A nanobody against a type 1 pili tip component, substitution by substitution

The starting design is a nanobody of 126 residues, a single antibody domain that reaches its target mainly through its second and third binding loops, CDR2 and CDR3. The target is the type 1 pili tip component from Gammaproteobacteria incertae sedis, and the sequence shown may be one domain of it. Every structure and every outcome here is computed, not measured, so any talk of better or worse binding is a prediction. Residues are numbered sequentially along each chain.

Target sequence: MNIKQLITQWDSMPKMDAEGVEVCFKISRQNMASIEAISELYPGLSTETVISQLLATALSSYQEALPYVPGEKVVAEDELGDPIFEDVGLTPRYLELVRKHAQL

Starting nanobody: DVQLVESGGGLVQAGGSLRVSCAASGRTISDYSVGWFRQAPGKEREFVAAILRIDDSKYYADSVKGRFTISRDSAKNTVYLQMNSLKPEDTAVYYCAANETTRPYGLVYELVYDYWGQGTQVTVSS

The two are predicted to dock like this:
């Protein structure tokens, strides 16, 4: 999910997350002011929900930004017959590490 | 969250055709890239075909290219896999899976997909 999709979700009916890990950290005054402004624009959203959902969106953006690095192995073809090569970059490793730490 | 249910599996003779369906509920299927995977007994699950959410571009494993066609029907909230010229080697449980990615290079990887159906059995007799 990207920011545009998240804003669309917030405009309609915000989804509340009930589960998670408690963390404690400092947030800059400027960032906290922005978070509080968002809570005022969307009164159904607590500051915790805003932070949680922005973090999820940022992590999704990180994953989507990882470069594709084509290897030598063909793993698929498109409709035109052009090959899709195995990704030998960070995406497969990142996904495996996420699975490991999520204890799936 | 989206729920996916496969249907349309069954027994078919070699050379025959079968269409399996992936029906979505809870969310609109057009918001997702959809992949088909299959698992034969004693084998690891393998990529079959995928359709990308952003432009409906389609991708196929070498073993099925030219025989299988993936398509999306947004009005029915369903993705189809049309399987023609079926071979005994196509016998497997077929799973659909979904993720919001817009990048085609990830569609072949099981770990990209957040949502999975329960599978539908396809059996091709010789």
């Amino acid at each position: 999910m990207n920011i545009k999709q998240l804003i669309t979700q917030w405009d309609s009916m915000p989804k509340m997350d009930a589960e998670g890990v408690e963390v404690c950290f400092k947030i800059s005054r400027q960032n906290m002011a922005s978070i509080e402004a968002i809570s005022e624009l969307y009164p159904g959203l607590s500051t915790e929900t805003v932070i949680s959902q922005l973090l999820a969106t940022a992590l999704s953006s990180y994953q989507e930004a990882l470069p594709y690095v084509p290897g030598e192995k063909v793993v698929a073809e498109d409709e035109l017959g052009d090959p899709i090569f195995e990704d030998v970059g960070l995406t497969p490793r990142y996904l495996e590490l996420v699975r490991k730490h999520a204890q799936l | 969250d989206v729920q996916l249910v496969e249907s349309g599996g069954g027994l078919v003779q070699a050379g025959g055709s079968l269409r399996v369906s992936c029906a979505a509920s809870g969310r609109t299927i057009s918001d997702y890239s959809v992949g088909w995977f299959r698992q034969a007994p004693g084998k690891e699950r393998e990529f079959v075909a995928a359709i990308l959410r952003i432009d409906d571009s389609k991708y196929y494993a070498d073993s099925v290219k030219g025989r299988f066609t993936i398509s999306r029907d947004s009005a029915k909230n369903t993705v189809y896999l049309q399987m023609n010229s079926l071979k005994p080697e196509d016998t497997a449980v077929y799973y659909c899976a979904a993720n919001e990615t817009t990048r085609p290079y990830g569609l072949v990887y099981e770990l990209v997909y957040d949502y999975w159906g329960q599978g539908t059995q396809v059996t091709v007799s010789s």

How does this design sit? Its CDR2 and the neighbouring framework lie along an acidic strand of the target. There the binder's Lys58 pairs with target Glu79, its Lys65 pairs with target Glu77, and its Tyr59 rests on target Asp78 and Ile84. The binder's Asp62 is less comfortable, since it carries the same charge as nearby target Glu77. CDR3 covers the rest: Thr101 and Arg103 reach target Glu64, Tyr105 meets target Tyr68, Val108 meets target Val75, Tyr109 meets target Asp87, and Leu111 lies against target Leu95, Glu96 and Arg99. This design is the first parent. Each candidate is compared with the parent of the moment and replaces it only if it is predicted to be better.

Consider Tyr109, in CDR3. What happens with the substitution Tyr109Arg?

Result: it underperforms the parent in silico, and the parent stays. The tyrosine side chain hydrogen-bonds to the backbone of target Asp87 and rests against that residue, whereas the arginine has no reliably modelled position. Arginine offers a charge opposite to Asp87 but no aromatic ring, and that loss may be what costs it.

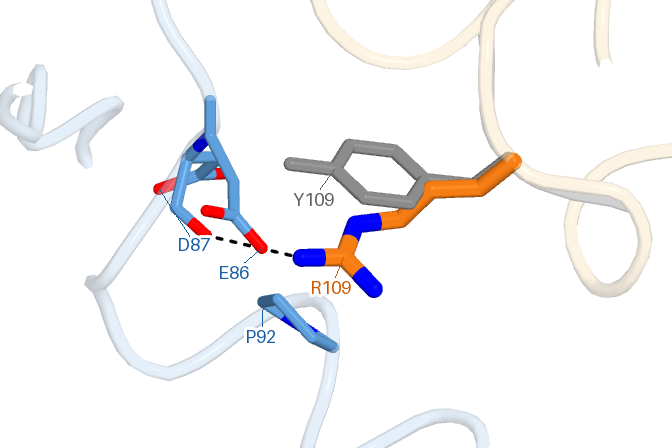
The substitution Tyr109Arg, with the old side chain in gray, the new one in orange and target residues Glu86, Asp87 and Pro92 in blue. Throughout, dashed lines are the polar contacts of just the one model drawn; the discussion ignores those that don't recur across predictions.

Now move to CDR2. Does Arg53Val change anything?

Result: it scores level with the parent, which is kept. The arginine only grazes target Gln5, and the valine makes no lasting contact with the target. With so little there to lose, a flat outcome is unsurprising.

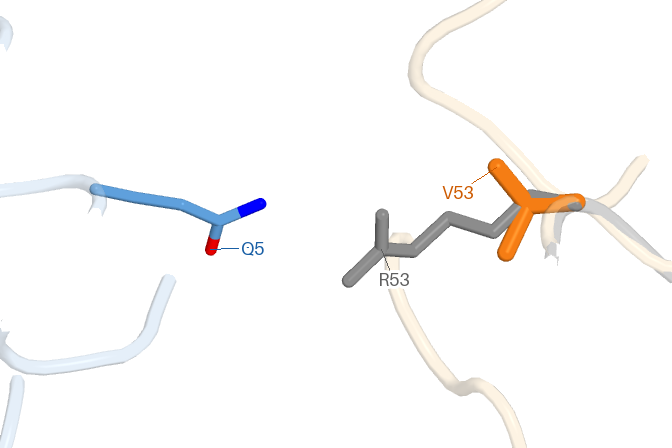
The substitution Arg53Val, shown with target residue Gln5.

Back at position 109, suppose the aromatic character is kept and the size increased. How does Tyr109Trp fare?

Result: it scores below the parent, which remains in place. The tyrosine's hydrogen bond and contact at target Asp87 give way to a tryptophan whose placement the model leaves uncertain. Tryptophan has the aromatic surface but not the hydroxyl group, so this position may need both features together.

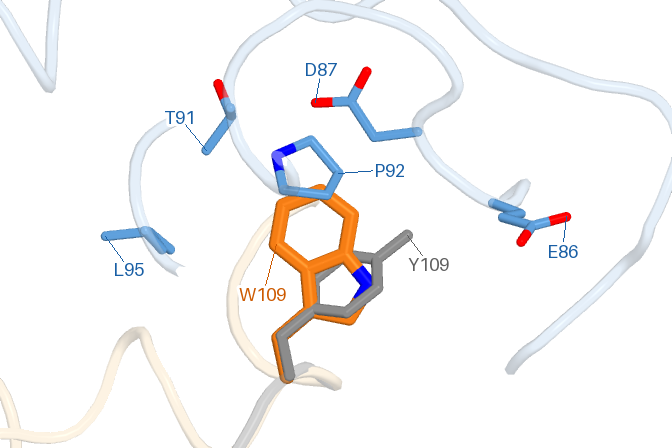
The substitution Tyr109Trp, shown with target residues Glu86, Asp87, Thr91, Pro92 and Leu95.

What if two CDR3 tyrosines change at once, as Tyr105Asn and Tyr109Lys?

Result: the pair underperforms by a wide margin, and the parent is unchanged. Tyr105 rests on target Tyr68 and Tyr109 holds target Asp87, but neither replacement settles into a dependable position. Two aromatic rings vanish together, which may explain the size of the drop, though the pair cannot show how much each change contributes.

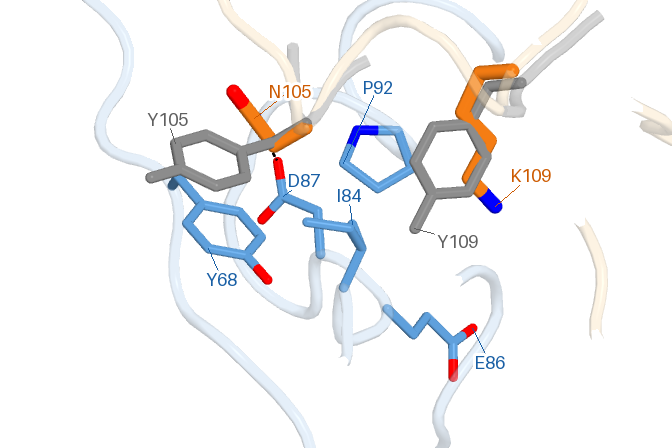
The substitutions Tyr105Asn and Tyr109Lys, shown with target residues Tyr68, Ile84, Glu86, Asp87 and Pro92.

Another CDR3 pair: Thr102Ser with Leu111Asn. Better, worse or level?

Result: worse than the parent in silico, so the pair is set aside. Thr102 has only a marginal contact with target Glu64, while Leu111 lies against target Leu95, Glu96 and Arg99. Neither new side chain is placed with confidence. Polar asparagine may suit the greasy Leu95 poorly, but the two changes are not separated here.

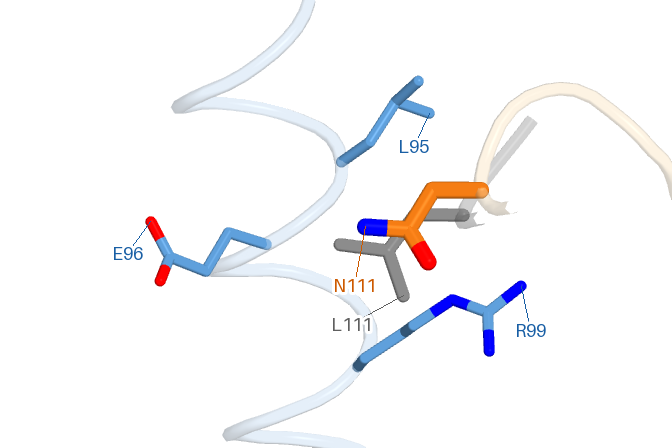
The substitution Leu111Asn, shown with target residues Leu95, Glu96 and Arg99.

Arg103 sits in the middle of CDR3. Can a small greasy side chain stand in for it, as in Arg103Val?

Result: the candidate scores below the parent and goes no further. The arginine side chain hydrogen-bonds to the backbone of target Glu64 and Leu66 and also lies against Glu64. Valine has no clear modelled position, and its side chain can neither form hydrogen bonds nor offer a positive charge to Glu64, a likely reason for the loss.

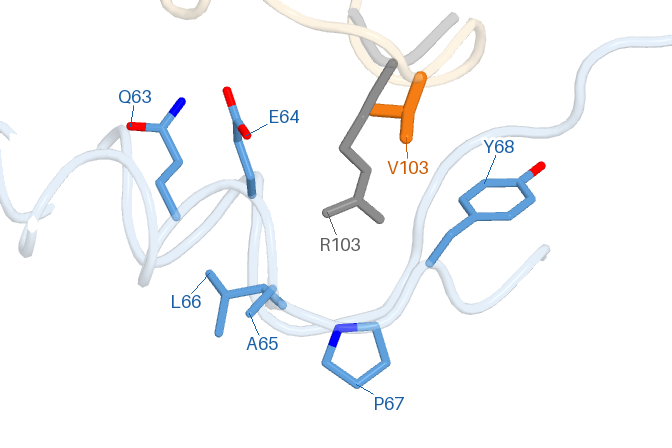
The substitution Arg103Val, shown with target residues Gln63, Glu64, Ala65, Leu66, Pro67 and Tyr68.

Perhaps a side chain that can hydrogen-bond does better at the same position. What of Arg103Tyr?

Result: this too underperforms, and the parent holds. The tyrosine does find partners, with a hydrogen bond to target Asp87 and contact with target Thr91. In exchange, the arginine's contacts at target Glu64 and Leu66 go, and so does the hydrogen bond from the binder's Thr101 to Glu64. New contacts do not make up for old ones here, perhaps because tyrosine brings no positive charge to Glu64.

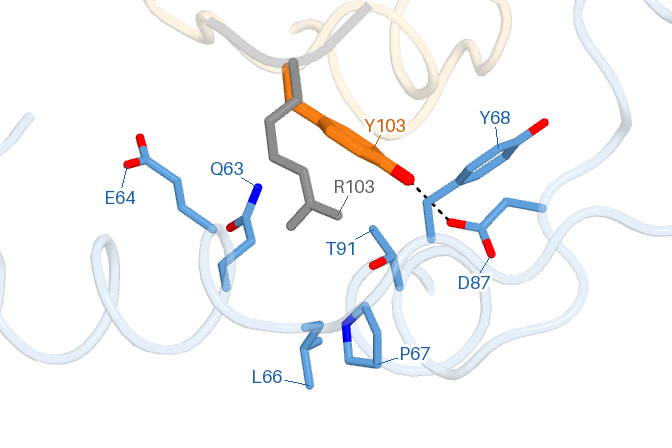
The substitution Arg103Tyr, shown with target residues Gln63, Glu64, Leu66, Pro67, Tyr68, Asp87 and Thr91.

In CDR2, Tyr59 is another aromatic residue. Will a smaller ring do, as in Tyr59His?

Result: no, it ranks worse than the parent, which carries on. Tyr59 rests on target Asp78 and Ile84, and the histidine cannot be placed there with confidence. Its smaller, more polar ring probably covers Ile84 less well.

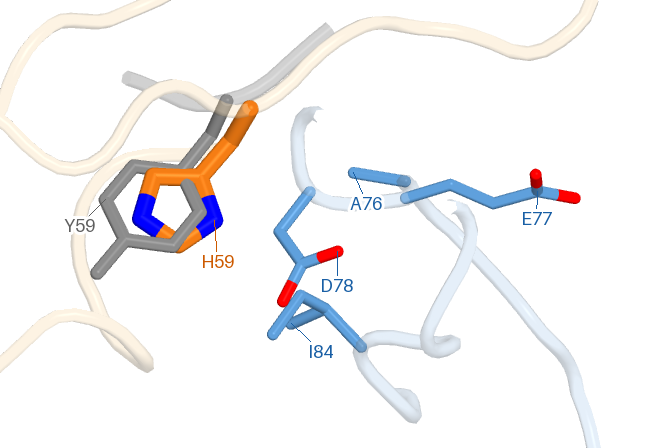
The substitution Tyr59His, shown with target residues Ala76, Glu77, Asp78 and Ile84.

Tyr105 can also be tested by itself. What does Tyr105Ser do?

Result: next to nothing; it scores about level, and the parent is retained. The serine still touches target Tyr68, as the tyrosine does, although the binder's Arg103 no longer lies against target Glu64. The large ring at 105 therefore seems to contribute little to the prediction.

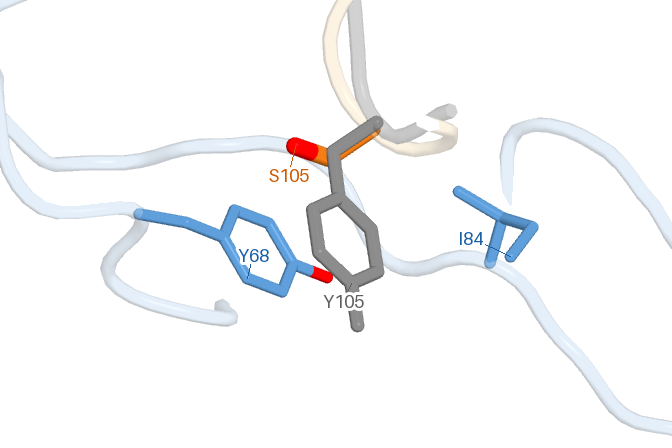
The substitution Tyr105Ser, shown with target residues Tyr68 and Ile84.

And if position 105 becomes greasy instead, through Tyr105Val?

Result: again there is no real difference, and the parent stays. Valine keeps the contact with target Tyr68 and adds one with target Ile84, while Arg103 once more loses its contact with target Glu64. Tyrosine, serine and valine all perform alike, which suggests a tolerant position.

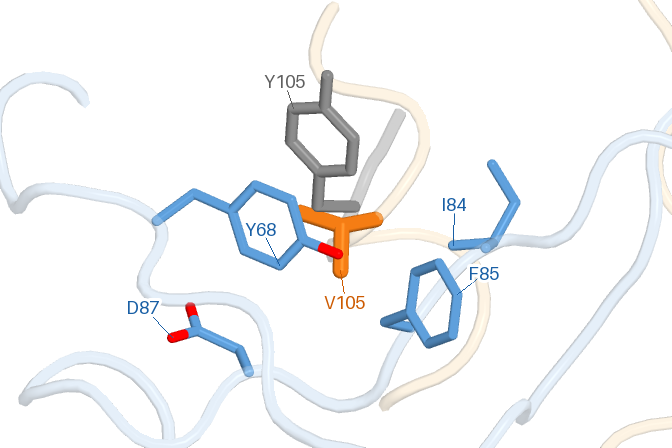
The substitution Tyr105Val, shown with target residues Tyr68, Ile84, Phe85 and Asp87.

Val108, also in CDR3, lies against target Val75. Does a longer greasy side chain, Val108Met, matter?

Result: it comes out on a par with the parent, so nothing is carried forward. The methionine keeps Val75 and also reaches target Ala76 and Ile84. Those extra contacts bring no predicted gain, and the model offers no clear reason why.

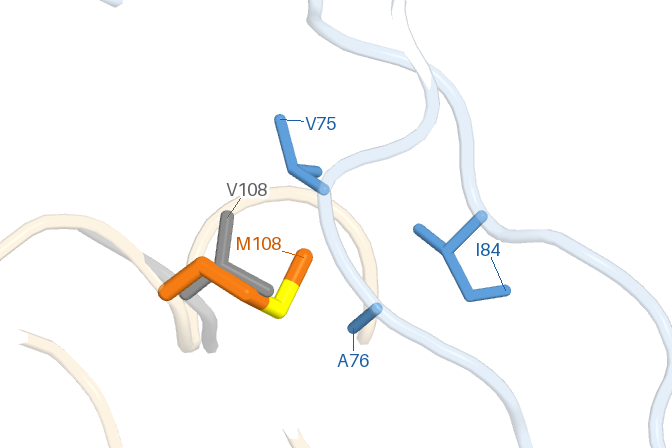
The substitution Val108Met, shown with target residues Val75, Ala76 and Ile84.

Next, a pair spanning two loops: Tyr59Phe in CDR2 and Leu111Tyr in CDR3. What is your guess?

Result: the pair falls far below the parent, which is kept. Tyr59's contacts with target Asp78 and Ile84, and Leu111's with target Leu95, Glu96 and Arg99, are replaced by two side chains without trustworthy positions. The contacts do not reveal which change does the damage.

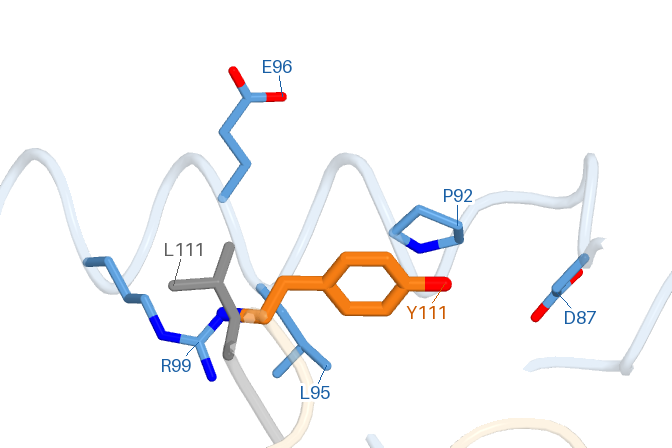
The substitution Leu111Tyr, shown with target residues Asp87, Pro92, Leu95, Glu96 and Arg99.

Gly106, in CDR3, has no side chain and no steady contact with the target. What happens when it gains a long, charged one, in Gly106Lys?

Result: the candidate outperforms the parent in silico and becomes the new parent. The lysine side chain hydrogen-bonds to the backbone of target Gln63 and Glu64 and forms a salt bridge with Glu64. The binder's Arg103 gives up its hydrogen bond to the backbone of target Leu66. A positive charge brought to an acidic residue is a plausible source of the gain.

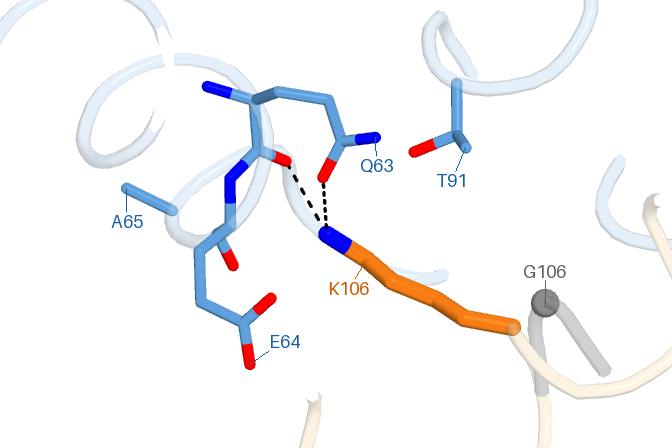
The substitution Gly106Lys, shown with target residues Gln63, Glu64, Ala65 and Thr91.

On this new parent, try a pair: Tyr59Trp in CDR2 and Glu100Leu in CDR3. Up or down?

Result: up. The pair scores above the parent and takes its place. Trp59 keeps target Asp78 and Ile84 and adds Glu77. At position 100, a hydrogen bond to the backbone of target Met1 gives way to greasy contact with Met1. Elsewhere, the binder's Tyr109 now also touches target Leu95, but Lys58 loses its backbone hydrogen bond with target Glu79, and Lys106 trades its salt bridge with Glu64 for plain contact. More nonpolar surface may help, but credit cannot be divided between the two substitutions.

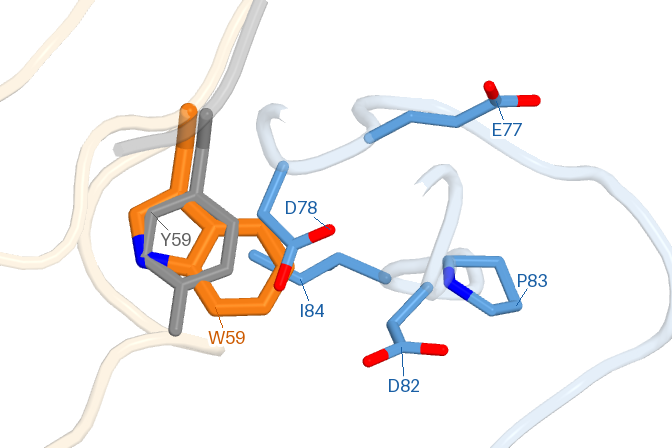
The substitution Tyr59Trp, shown with target residues Glu77, Asp78, Asp82, Pro83 and Ile84.

With so many acids near position 59, would a positive charge do better? The candidate is Trp59Arg, together with Arg27Ile in CDR1.

Result: it scores far below the parent, which stands. Arg59 still lies against target Asp78 and Ile84 but loses Glu77, even as the binder's Lys58 gains a salt bridge with target Glu79. Arg27 only brushes target Gln9, and the isoleucine has no steady contact. The missing aromatic surface at 59 is the likelier culprit, though the pairing leaves that unproven.

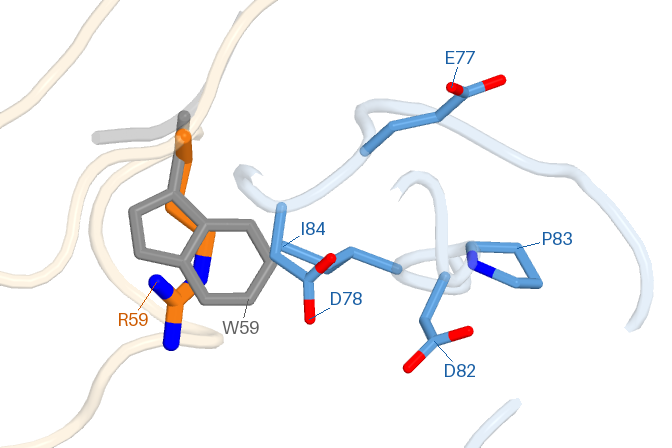
The substitution Trp59Arg, shown with target residues Glu77, Asp78, Asp82, Pro83 and Ile84.

What if position 59 returns to tyrosine while the lysine at 106 becomes arginine: Trp59Tyr with Lys106Arg?

Result: the pair underperforms, and the parent remains. Tyr59 loses target Glu77 but keeps Asp78 and Ile84. Lys106 hydrogen-bonds to the side chains of target Gln63 and Thr91 as well as to the backbone of Gln63; Arg106 keeps only the last of these and adds the backbone of target Leu66. Lys58 regains its backbone hydrogen bond with target Glu79, while Thr102 loses its own to Glu64. Both residues at 106 are positive, so charge alone does not explain the result, and the two changes remain entangled.

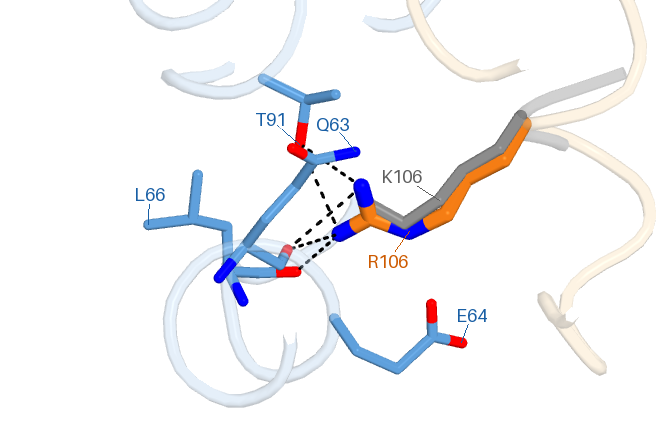
The substitution Lys106Arg, shown with target residues Gln63, Glu64, Leu66 and Thr91.

Finally for position 111, remove the side chain altogether. What does Leu111Gly do?

Result: it scores above the parent and replaces it. The leucine lies against target Leu95 and Arg99, and the glycine merely skims Leu95. Meanwhile the binder's Lys106 gains a hydrogen bond to the backbone of target Leu66. The lost contact evidently is not essential, but the contacts alone do not fully explain why losing it helps.

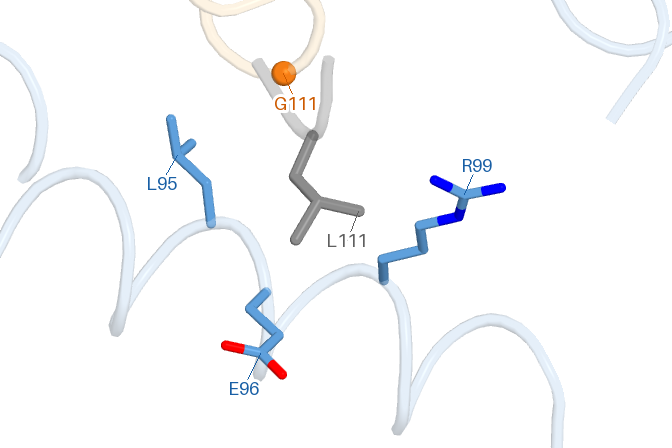
The substitution Leu111Gly, shown with target residues Leu95, Glu96 and Arg99.

That parent is the overall best. It carries Tyr59Trp, Glu100Leu, Gly106Lys and Leu111Gly, and it ranks far above the starting design in silico. The model is only moderately confident of its interface.

Final nanobody: DVQLVESGGGLVQAGGSLRVSCAASGRTISDYSVGWFRQAPGKEREFVAAILRIDDSKWYADSVKGRFTISRDSAKNTVYLQMNSLKPEDTAVYYCAANLTTRPYKLVYEGVYDYWGQGTQVTVSS

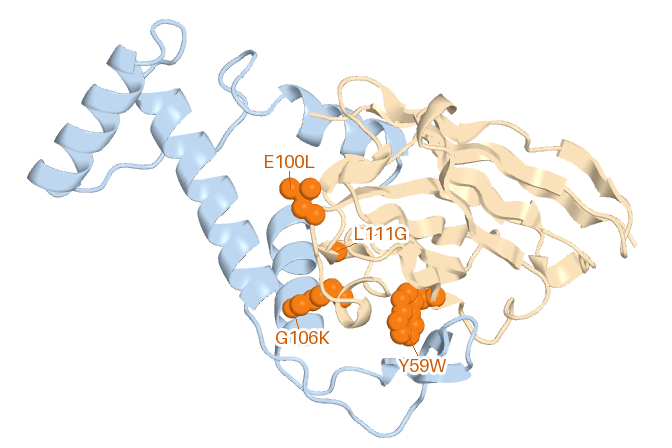
The whole final complex, with the target in pale blue, the binder in pale orange and the side chains that differ from the start as orange spheres.

What, then, does this target want from a binder? The predictions favor positive side chains facing its acidic residues. At 103, arginine beats both valine and tyrosine, so a side chain that is positive and able to hydrogen-bond near target Glu64 looks worth keeping. At 106, lysine improves on glycine; arginine may be a weaker choice, but it is tried only alongside another change. Lys58 and Lys65 are never altered, yet they lie against target Glu79 and Glu77 in the final model, which makes them sensible to preserve.

They also favor aromatic residues at two places. Position 109 wants tyrosine itself: arginine and tryptophan both do worse alone, and lysine appears only in a pair that fares badly. Position 59 wants a broad aromatic side chain. Histidine is worse than tyrosine, and tryptophan belongs to a pair that gains, though its own share is unknown.

Other positions ask for less. Position 105 accepts tyrosine, serine or valine, position 108 accepts valine or methionine, and position 53 accepts arginine or valine. At 111, glycine is preferred to leucine in the later parent, while asparagine and tyrosine appear only in losing pairs. Leucine at 100 arrives with the tryptophan at 59, so its value is unsettled, and it has no notable contact in the final model.

What should be avoided? The predictions speak against giving up the positive charge at 103 or the tyrosine at 109, and they advise caution about replacing the aromatic residue at 59 with a charged one. They also warn against counting contacts as if each were a gain: Arg103Tyr finds new partners and does worse, Val108Met touches more and stays level, and Leu111Gly touches less and does better.